An antibody against this XRE-family DNA-binding transcriptional regulator from Bacillales faced a chemically mixed site. Nonpolar strand residues lay among acidic and basic side chains, so the binder had to cover greasy surface while accommodating charges that are costly to strip of water.

Target sequence: MVEMDNVLLICNLRELLSRKNISANKLSHDINERRSTINDLINNKQMDKRQIPARLIAKICIYLDVSPSDLFEIGYNIEKMKNITD

Starting Fv: VH: QVQLQQSGPRLVRPSQTLSLTCAISGDSVSNFLFYWSWIRQSPSRGLEWLGRTRYFSRWKNKYAVSVESRITVNPDTSRNQFTLQLNSVTPEDTALYYCARLFLFTGASFLILYWGQGTLVTVSS VL: QSALTQPASVSGSPGQSITISCTGTSSDIGEGDYVHWYQQHPDKAPKVLLYEDSKRASGVSSRFSGSKSGNTASLTISGLQAEDQADYHCQSRDGGNRLVFGGGTKLTVL

In silico complex, binder last:
């Protein structure tokens, strides 16, 4: 059974930037977002709790010429399941 | 309870295709909660992740850079299994091959909790 | 090549503490990437020991602890016992959300 509290979003921003040879600093400057905001997405910080503004998603996707489905993948946090090692 | 049962040839000639099968019981290969993966182990390279497949809306695959030009991981929902195909093998592909079910954590972190029994494949003339 | 560097071998006597290191580049470790540790006894598949740098898997003794500083993760085994003799592997991700492993460390208990 899928527990909805365990669903999370996985961000592929690090790979997309690498493939397009764009630095995190350049992205943050060009779309007018804080470097820390971009770094948190690159590192998938707290994606089980993070709220991501819709405009931020749109700015990243337009800038990188990708769709939201290229930027994100749906994951499931196994840590909240019983018997993680069974 | 999930079990992963491997099968396939243990000897492959250079330049041929290495093919292995991982049959799944206790879960579905199309269960979007998990990723299905191949990993190999050799004395010279240690553990080496090769690739994974996962169904969510559609099948998506990802492969290790070192083999991405030669590898395919194919799910088969009708038989509830997934296969490894590695083309143009050389003796350097000799290894103990494992299939595995991957778990995804926060931080895009994958953990390997379920392994097949392992298949030692020798690539030799 | 391995993206994560581990010592090839480590040894210790029963009762001692030992530490196994796992060092990556800033793109693999130290930029928020988690490190997992696997224990592998001869002729068996690896099994998870620690996950997310320091969390113990179910049933793993508190003698096993993990930490991370900069680009280096560490697995510490205190009160070394004969059954701890095994291979130990660290694992993280690369920039493309691929899995990468260290070369493995053989622990010998003298």
């Amino acid at each position: 059974m899928v527990e909805m509290d365990n669903v999370l979003l996985i961000c592929n921003l690090r790979e997309l930037l690498s493939r397009k040879n764009i630095s995190a600093n350049k992205l943050s400057h060009d779309i007018n977002e804080r470097r820390s905001t971009i770094n948190d997405l690159i590192n998938n910080k707290q994606m089980d709790k993070r709220q991501i503004p819709a405009r931020l998603i749109a700015k990243i996707c337009i800038y990188l010429d990708v769709s939201p489905s290229d930027l994100f993948e749906i994951g499931y946090n196994i840590e909240k399941m019983k018997n993680i090692t069974d | 309870q999930v079990q992963l049962q491997q099968s396939g040839p243990r000897l492959v000639r250079p330049s041929q295709t290495l093919s292995l099968t991982c049959a799944i019981s206790g879960d579905s290969v199309s269960n979007f909660l998990f990723y299905w993966s191949w990993i190999r182990q050799s004395p010279s390279r240690g553990l080496e992740w090769l690739g994974r497949t996962r169904y969510f809306s559609r099948w998506k695959n990802k492969y290790a850079v070192s083999v991405e030009s030669r590898i395919t991981v194919n799910p088969d929902t009708s038989r509830n299994q997934f296969t490894l195909q590695l083309n143009s093998v050389t003796p350097e592909d000799t290894a103990l091959y494992y299939c595995a079910r991957l778990f995804l954590f926060t931080g895009a972190s994958f953990l390997i909790l379920y392994w097949g029994q392992g298949t030692l494949v020798t690539v030799s003339s | 090549q391995s993206a994560l560097t581990q010592p090839a071998s480590v040894s210790g006597s029963p009762g001692q503490s030992i530490t196994i290191s796992c060092t990556g580049t800033s793109s693999d470790i130290g930029e928020g990437d988690y490190v997992h540790w696997y224990q592998q006894h001869p002729d068996k598949a690896p099994k998870v020991l620690l996950y997310e740098d320091s969390k113990r898997a179910s049933g793993v003794s508190s003698r096993f602890s993990g930490s991370k500083s900069g680009n280096t993760a560490s697995l510490t085994i205190s009160g070394l016992q004969a059954e701890d003799q095994a291979d130990y592997h660290c694992q993280s991700r690369d920039g493309g959300n691929r899995l990468v492993f260290g070369g493995g460390t053989k622990l010998t208990v003298l």

Nothing here was measured; every structure and outcome was computed. H: and L: mark the binder's heavy and light chains, and unprefixed residues belong to the target. Numbering is sequential along each chain and follows no antibody scheme.

In round 1, the binder with L:p.Gly96Lys was predicted to underperform the starting design by a wide margin. The CDR-L3 glycine had only grazed Glu15, and the variant could not be placed reliably on the target. A nearby carboxylate was apparently not enough to make lysine welcome.

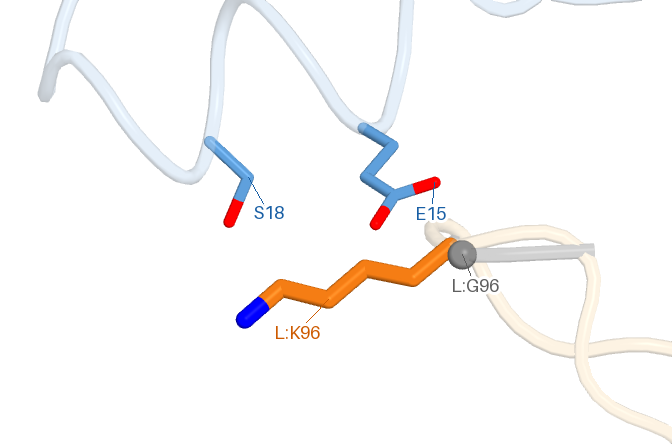
L:p.Gly96Lys is overlaid on the earlier pose near Glu15 and Ser18, with the old residue gray, the new one orange and target residues blue. Throughout, dashed lines are the polar contacts of just the one model drawn; only those that persist from model to model count as bonds in the text.

Round 2, L:p.Tyr51Thr + L:p.Lys55Thr, was likely a setback. The framework tyrosine had rested against Ile84, and the CDR-L2 lysine had formed a salt bridge with Glu79. No dependable pose emerged. Threonine was plausibly too short for either job, though the replacements were not tested separately.

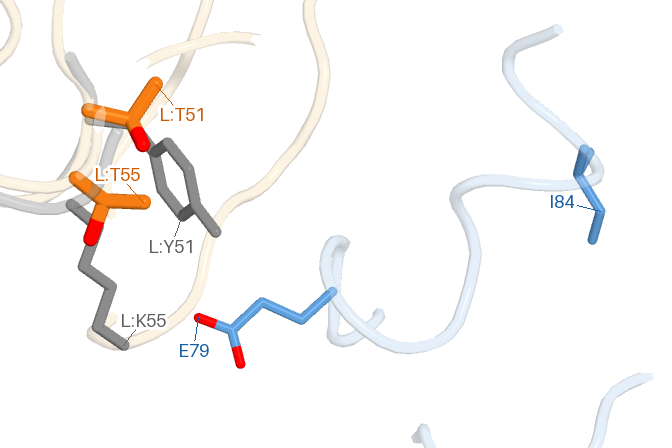
L:p.Tyr51Thr + L:p.Lys55Thr is shown with Glu79 and Ile84.

On the round 3 prediction, H:p.Tyr35Ser + L:p.Asp33Ser would have made binding far weaker. H:Tyr35 in CDR-H1 had hydrogen-bonded to Glu73, while L:Asp33 in CDR-L1 had paired with Arg14. The variant's placement was uncertain, but serine offered neither the tyrosine's reach nor the aspartate's charge.

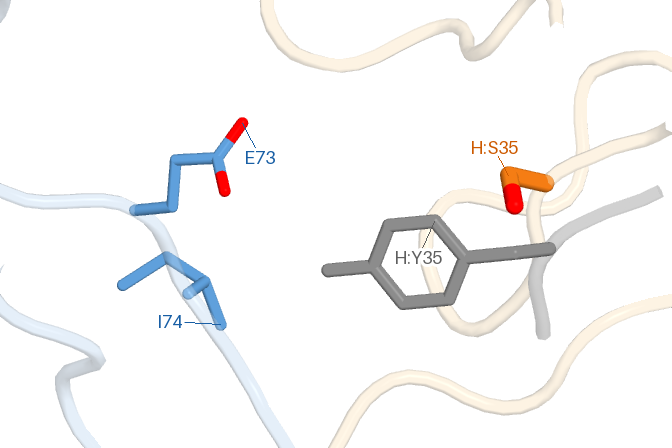
H:p.Tyr35Ser is shown with Glu73 and Ile74.

In round 4, the binder with H:p.Thr106Phe + L:p.Ala57Ser fell short of the incumbent, still the starting design, in predicted binding. The CDR-H3 threonine had lain against Asp48 and the CDR-L2 alanine against Thr85. Without a trustworthy pose, I could not tell whether added bulk or added polarity was responsible.

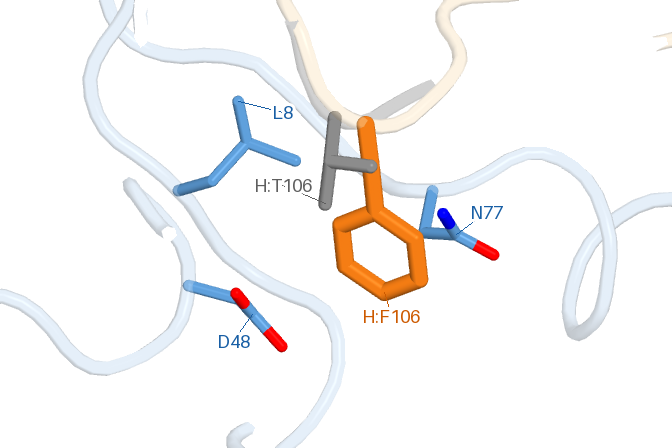
H:p.Thr106Phe is shown with Leu8, Asp48 and Asn77.

Round 5, H:p.Phe105Tyr + H:p.Leu113Ala, was likely a major setback. Within CDR-H3, the phenylalanine had packed against Glu79 and Ile84, and the leucine had brushed Ile84 and Thr85. No convincing complex formed in the model. Burying a hydroxyl or removing the leucine's support of the loop could have contributed.

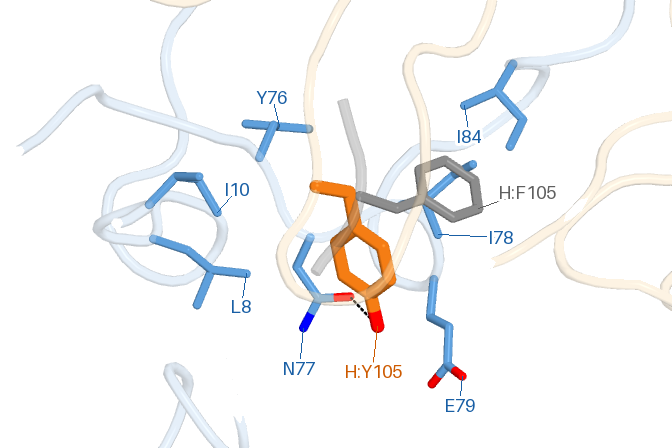
H:p.Phe105Tyr is shown with neighbors including Ile78, Glu79 and Ile84.

As predicted in round 6, H:p.Leu33Ile would have strengthened binding, and it was carried forward. Both isomers leaned on Tyr76 from CDR-H1, while L:Arg93 gained a hydrogen bond to the Ile42 backbone elsewhere. Branching closer to the main chain may have adjusted how the Fv sat while preserving the nonpolar contact.

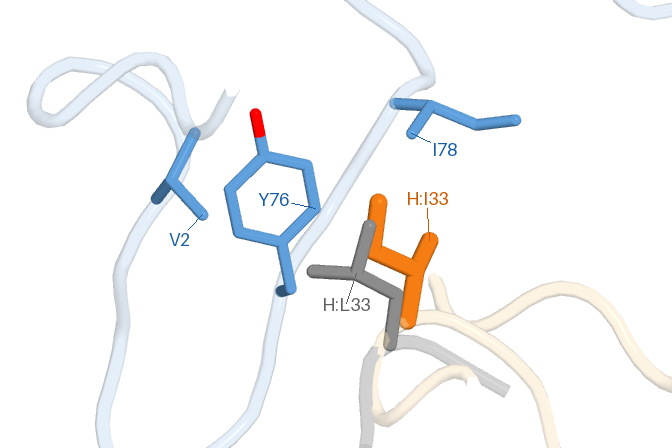
H:p.Leu33Ile is shown with Val2, Tyr76 and Ile78.

In round 7, the binder with H:p.Ile33Arg + L:p.Arg93Phe roughly matched the incumbent's predicted binding and was not kept. H:Arg33 still lay against Tyr76 and added a hydrogen bond to the Met1 backbone. In CDR-L3, phenylalanine removed a positive charge near Arg14 but gave up hydrogen bonds to the Ile42 and Asn43 backbones. L:Ser58 also lost its bond to Asp86. Gains and losses may have canceled.

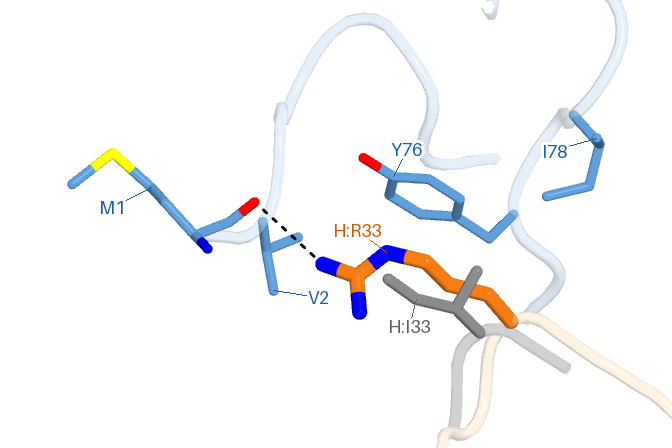
H:p.Ile33Arg is shown with Met1, Val2, Tyr76 and Ile78.

Round 8, H:p.Ala108Gly, was likely a step backward. The CDR-H3 alanine had fitted against Asn44, whereas glycine hardly reached Ile10. L:Glu31 gained a backbone hydrogen bond to Arg14, but H:Leu104 left Gly75, L:Arg93 released Ile42, and L:Arg98 lost its salt bridge with Glu15. Such scattered effects suggested that the more flexible loop had unsettled the interface.

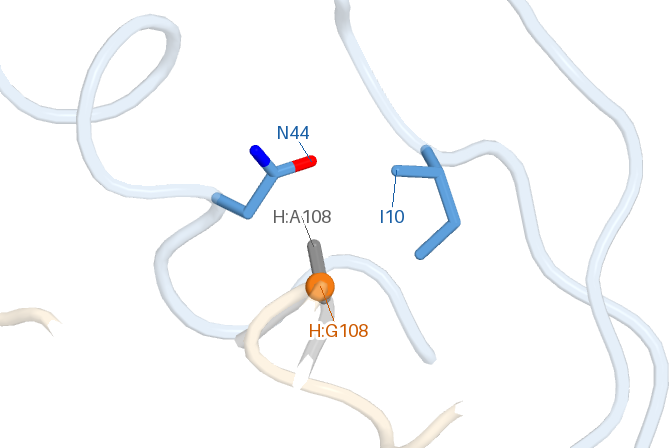
H:p.Ala108Gly is shown with Ile10 and Asn44.

By the round 9 prediction, H:p.Ile33Leu + H:p.Leu104Glu would have weakened binding greatly. The first replacement undid the earlier gain beside Tyr76. The second put a carboxylate where the CDR-H3 leucine had covered Ile10 and Gly75. No reliable pose resulted, and I suspected the cost of burying charge on nonpolar surface, although that replacement was never isolated.

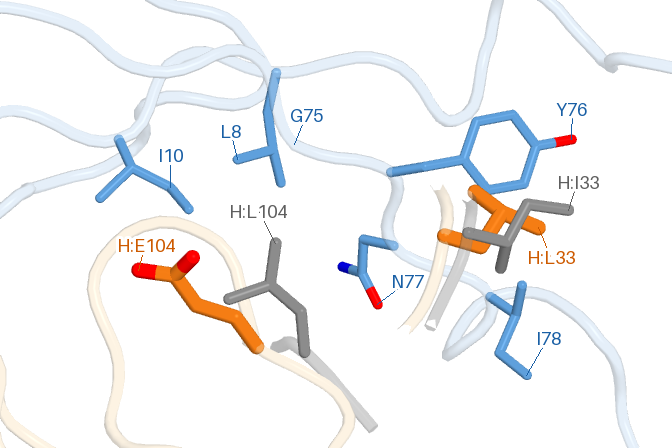
H:p.Leu104Glu + H:p.Ile33Leu is overlaid on the earlier pose near Ile10, Gly75 and Tyr76.

In round 10, the binder with H:p.Phe105Ile + L:p.Gly95Asp was predicted to outbind the incumbent and replaced it. H:Ile105 settled on Ile78 in place of Glu79 and Ile84. In CDR-L3, aspartate traded glycine's backbone hydrogen bond with Glu15 for a salt bridge with Arg14.

The pose shifted as well. H:Ile33 reached Val2, H:Phe103 reached Tyr76 and Met81, and L:Glu52 no longer sat near the like-charged Glu79. H:Phe32 and H:Ala108 gave up packing against Tyr76 and Asn44, respectively. Better charge pairing and repacking were both plausible causes, and neither replacement could take sole credit.

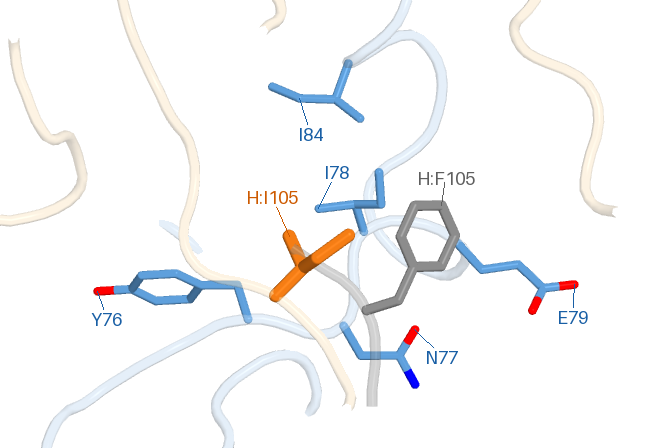
H:p.Phe105Ile is shown with Tyr76, Asn77, Ile78, Glu79 and Ile84.

Round 11, L:p.Glu31Val + L:p.Lys55Val, was likely a setback. The CDR-L1 glutamate had hydrogen-bonded to Asn43 and paired with Lys45, and the lysine had paired with Glu79. L:Val31 merely skimmed Arg14 and Asn43, and L:Val55 found no lasting partner. A new backbone hydrogen bond between H:Thr106 and Tyr76 apparently failed to compensate.

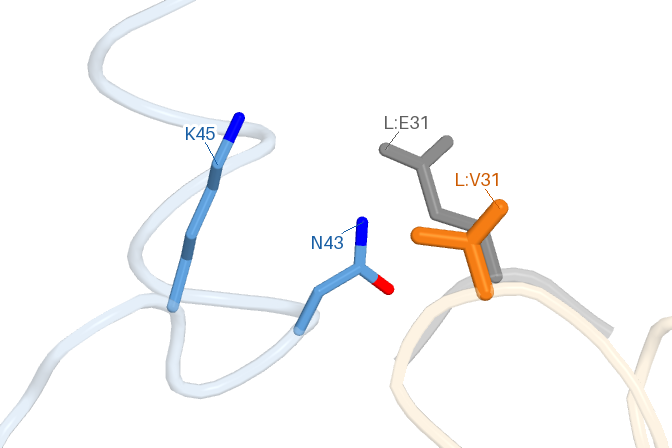
L:p.Glu31Val is shown with Asn43 and Lys45.

As modeled in round 12, H:p.Leu111Phe + L:p.Tyr51Phe would have made binding weaker. The new CDR-H3 ring pressed against Ile78, which leucine had scarcely reached, and L:Phe51 kept the tyrosine's contact with that residue. Elsewhere, H:Lys60 lost its salt bridge with Glu73. The local contacts did not explain the decline.

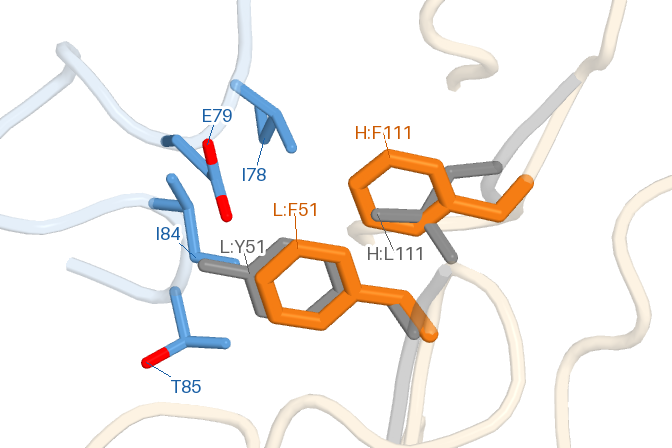
L:p.Tyr51Phe + H:p.Leu111Phe is shown with Ile78, Glu79, Ile84 and Thr85.

In round 13, the binder with H:p.Ile105Phe + L:p.Gly96Arg was predicted to trail the incumbent badly. Phenylalanine kept Ile78 and added Ile84. Where glycine had grazed Glu15, arginine lay along Glu15, Ser18 and Arg19, hydrogen-bonding to Ser18 but bringing its charge close to Arg19. L:Glu52 again approached Glu79, H:Lys60 lost Glu73, and H:Leu104 lost Gly75. Repulsion may have outweighed the added contact, consistent with the lysine in round 1.

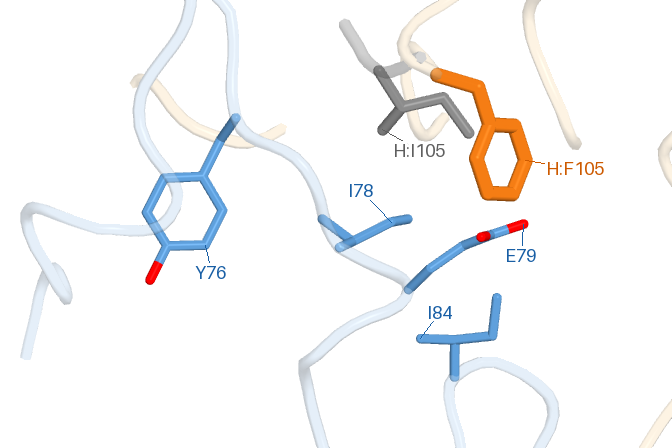
H:p.Ile105Phe is shown with Tyr76, Ile78, Glu79 and Ile84.

Round 14, L:p.Gly32Ser + L:p.Gly96His, was likely a wash, and the incumbent stayed. Both glycines had made only glancing contact. The CDR-L1 serine now packed against Asn43, and histidine lay against Ser18 and Arg19, hydrogen-bonding to the former. Tolerance of a mostly neutral histidine suggested that charge, more than size, had troubled lysine and arginine there.

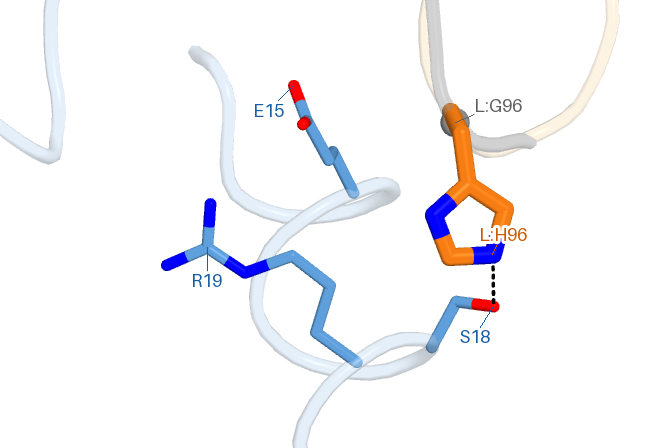
L:p.Gly96His is shown with Glu15, Ser18 and Arg19.

On the round 15 prediction, H:p.Lys60Trp would have weakened binding. The CDR-H2 lysine had formed a salt bridge with Glu73, while tryptophan made no persistent target contact. Giving up a charge pair for nothing in return was the simplest explanation.

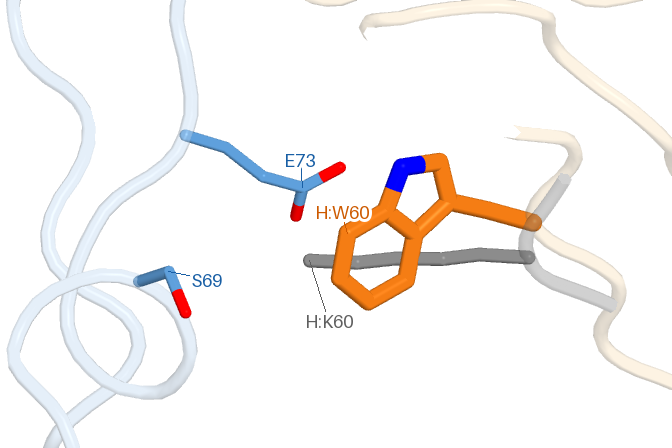
H:p.Lys60Trp is shown with Ser69 and Glu73.

In round 16, the binder with H:p.Phe32Ser + H:p.Phe103Leu outbound the incumbent in the prediction and took its place. The CDR-H1 serine only brushed Tyr76, as the ring had. In CDR-H3, leucine kept Tyr76 and Met81 but let go of Ile78. H:Phe34 gained contact with Ile84, while H:Lys60 lost its bridge to Glu73, which was thus apparently dispensable. The smaller side chains may together have allowed a better fit.

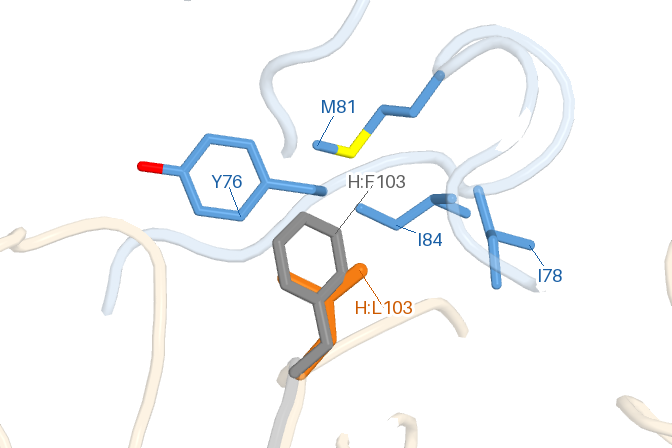
H:p.Phe103Leu is shown with Tyr76, Ile78, Met81 and Ile84.

That design was the best overall, with far better predicted binding than the start. It carried H:p.Phe32Ser + H:p.Leu33Ile + H:p.Phe103Leu + H:p.Phe105Ile + L:p.Gly95Asp.

Final Fv: VH: QVQLQQSGPRLVRPSQTLSLTCAISGDSVSNSIFYWSWIRQSPSRGLEWLGRTRYFSRWKNKYAVSVESRITVNPDTSRNQFTLQLNSVTPEDTALYYCARLLLITGASFLILYWGQGTLVTVSS VL: QSALTQPASVSGSPGQSITISCTGTSSDIGEGDYVHWYQQHPDKAPKVLLYEDSKRASGVSSRFSGSKSGNTASLTISGLQAEDQADYHCQSRDDGNRLVFGGGTKLTVL

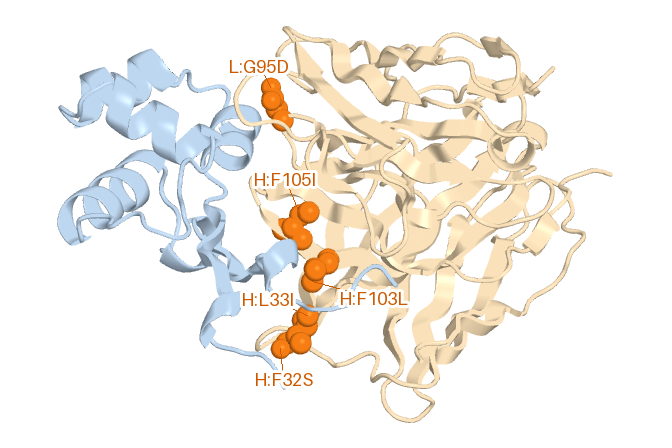
The final complex has the target in pale blue and the binder in pale orange, with side chains that differ from the start as orange spheres.

The predictions favored a nonpolar, largely aliphatic heavy-chain core: H:Ile33 on Val2 and Tyr76, H:Leu103 on Tyr76 and Met81, H:Leu104 over Ile10 and Gly75, and H:Phe34 and H:Leu113 on Ile84. H:Ile105 accompanied an improvement but had no clear target contact in the final model.

Around that core, they favored complementary polar groups. Arg14 took the carboxylates of L:Asp33 and L:Asp95, Glu73 took H:Tyr35 and H:Arg54, Glu79 took L:Tyr51 and L:Lys55, and Glu15 took H:Lys62 and L:Asn97. L:Glu31 bonded to Asn43, and L:Ser58 held the target's tail.

The clearest things to avoid were positive charge in place of L:Gly96, glycine in place of H:Ala108 and tryptophan in place of H:Lys60. Paired replacements also argued against putting a charge at H:Leu104 or shortening the side chains that reached the target's charges. Extra contact alone did not ensure stronger predicted binding.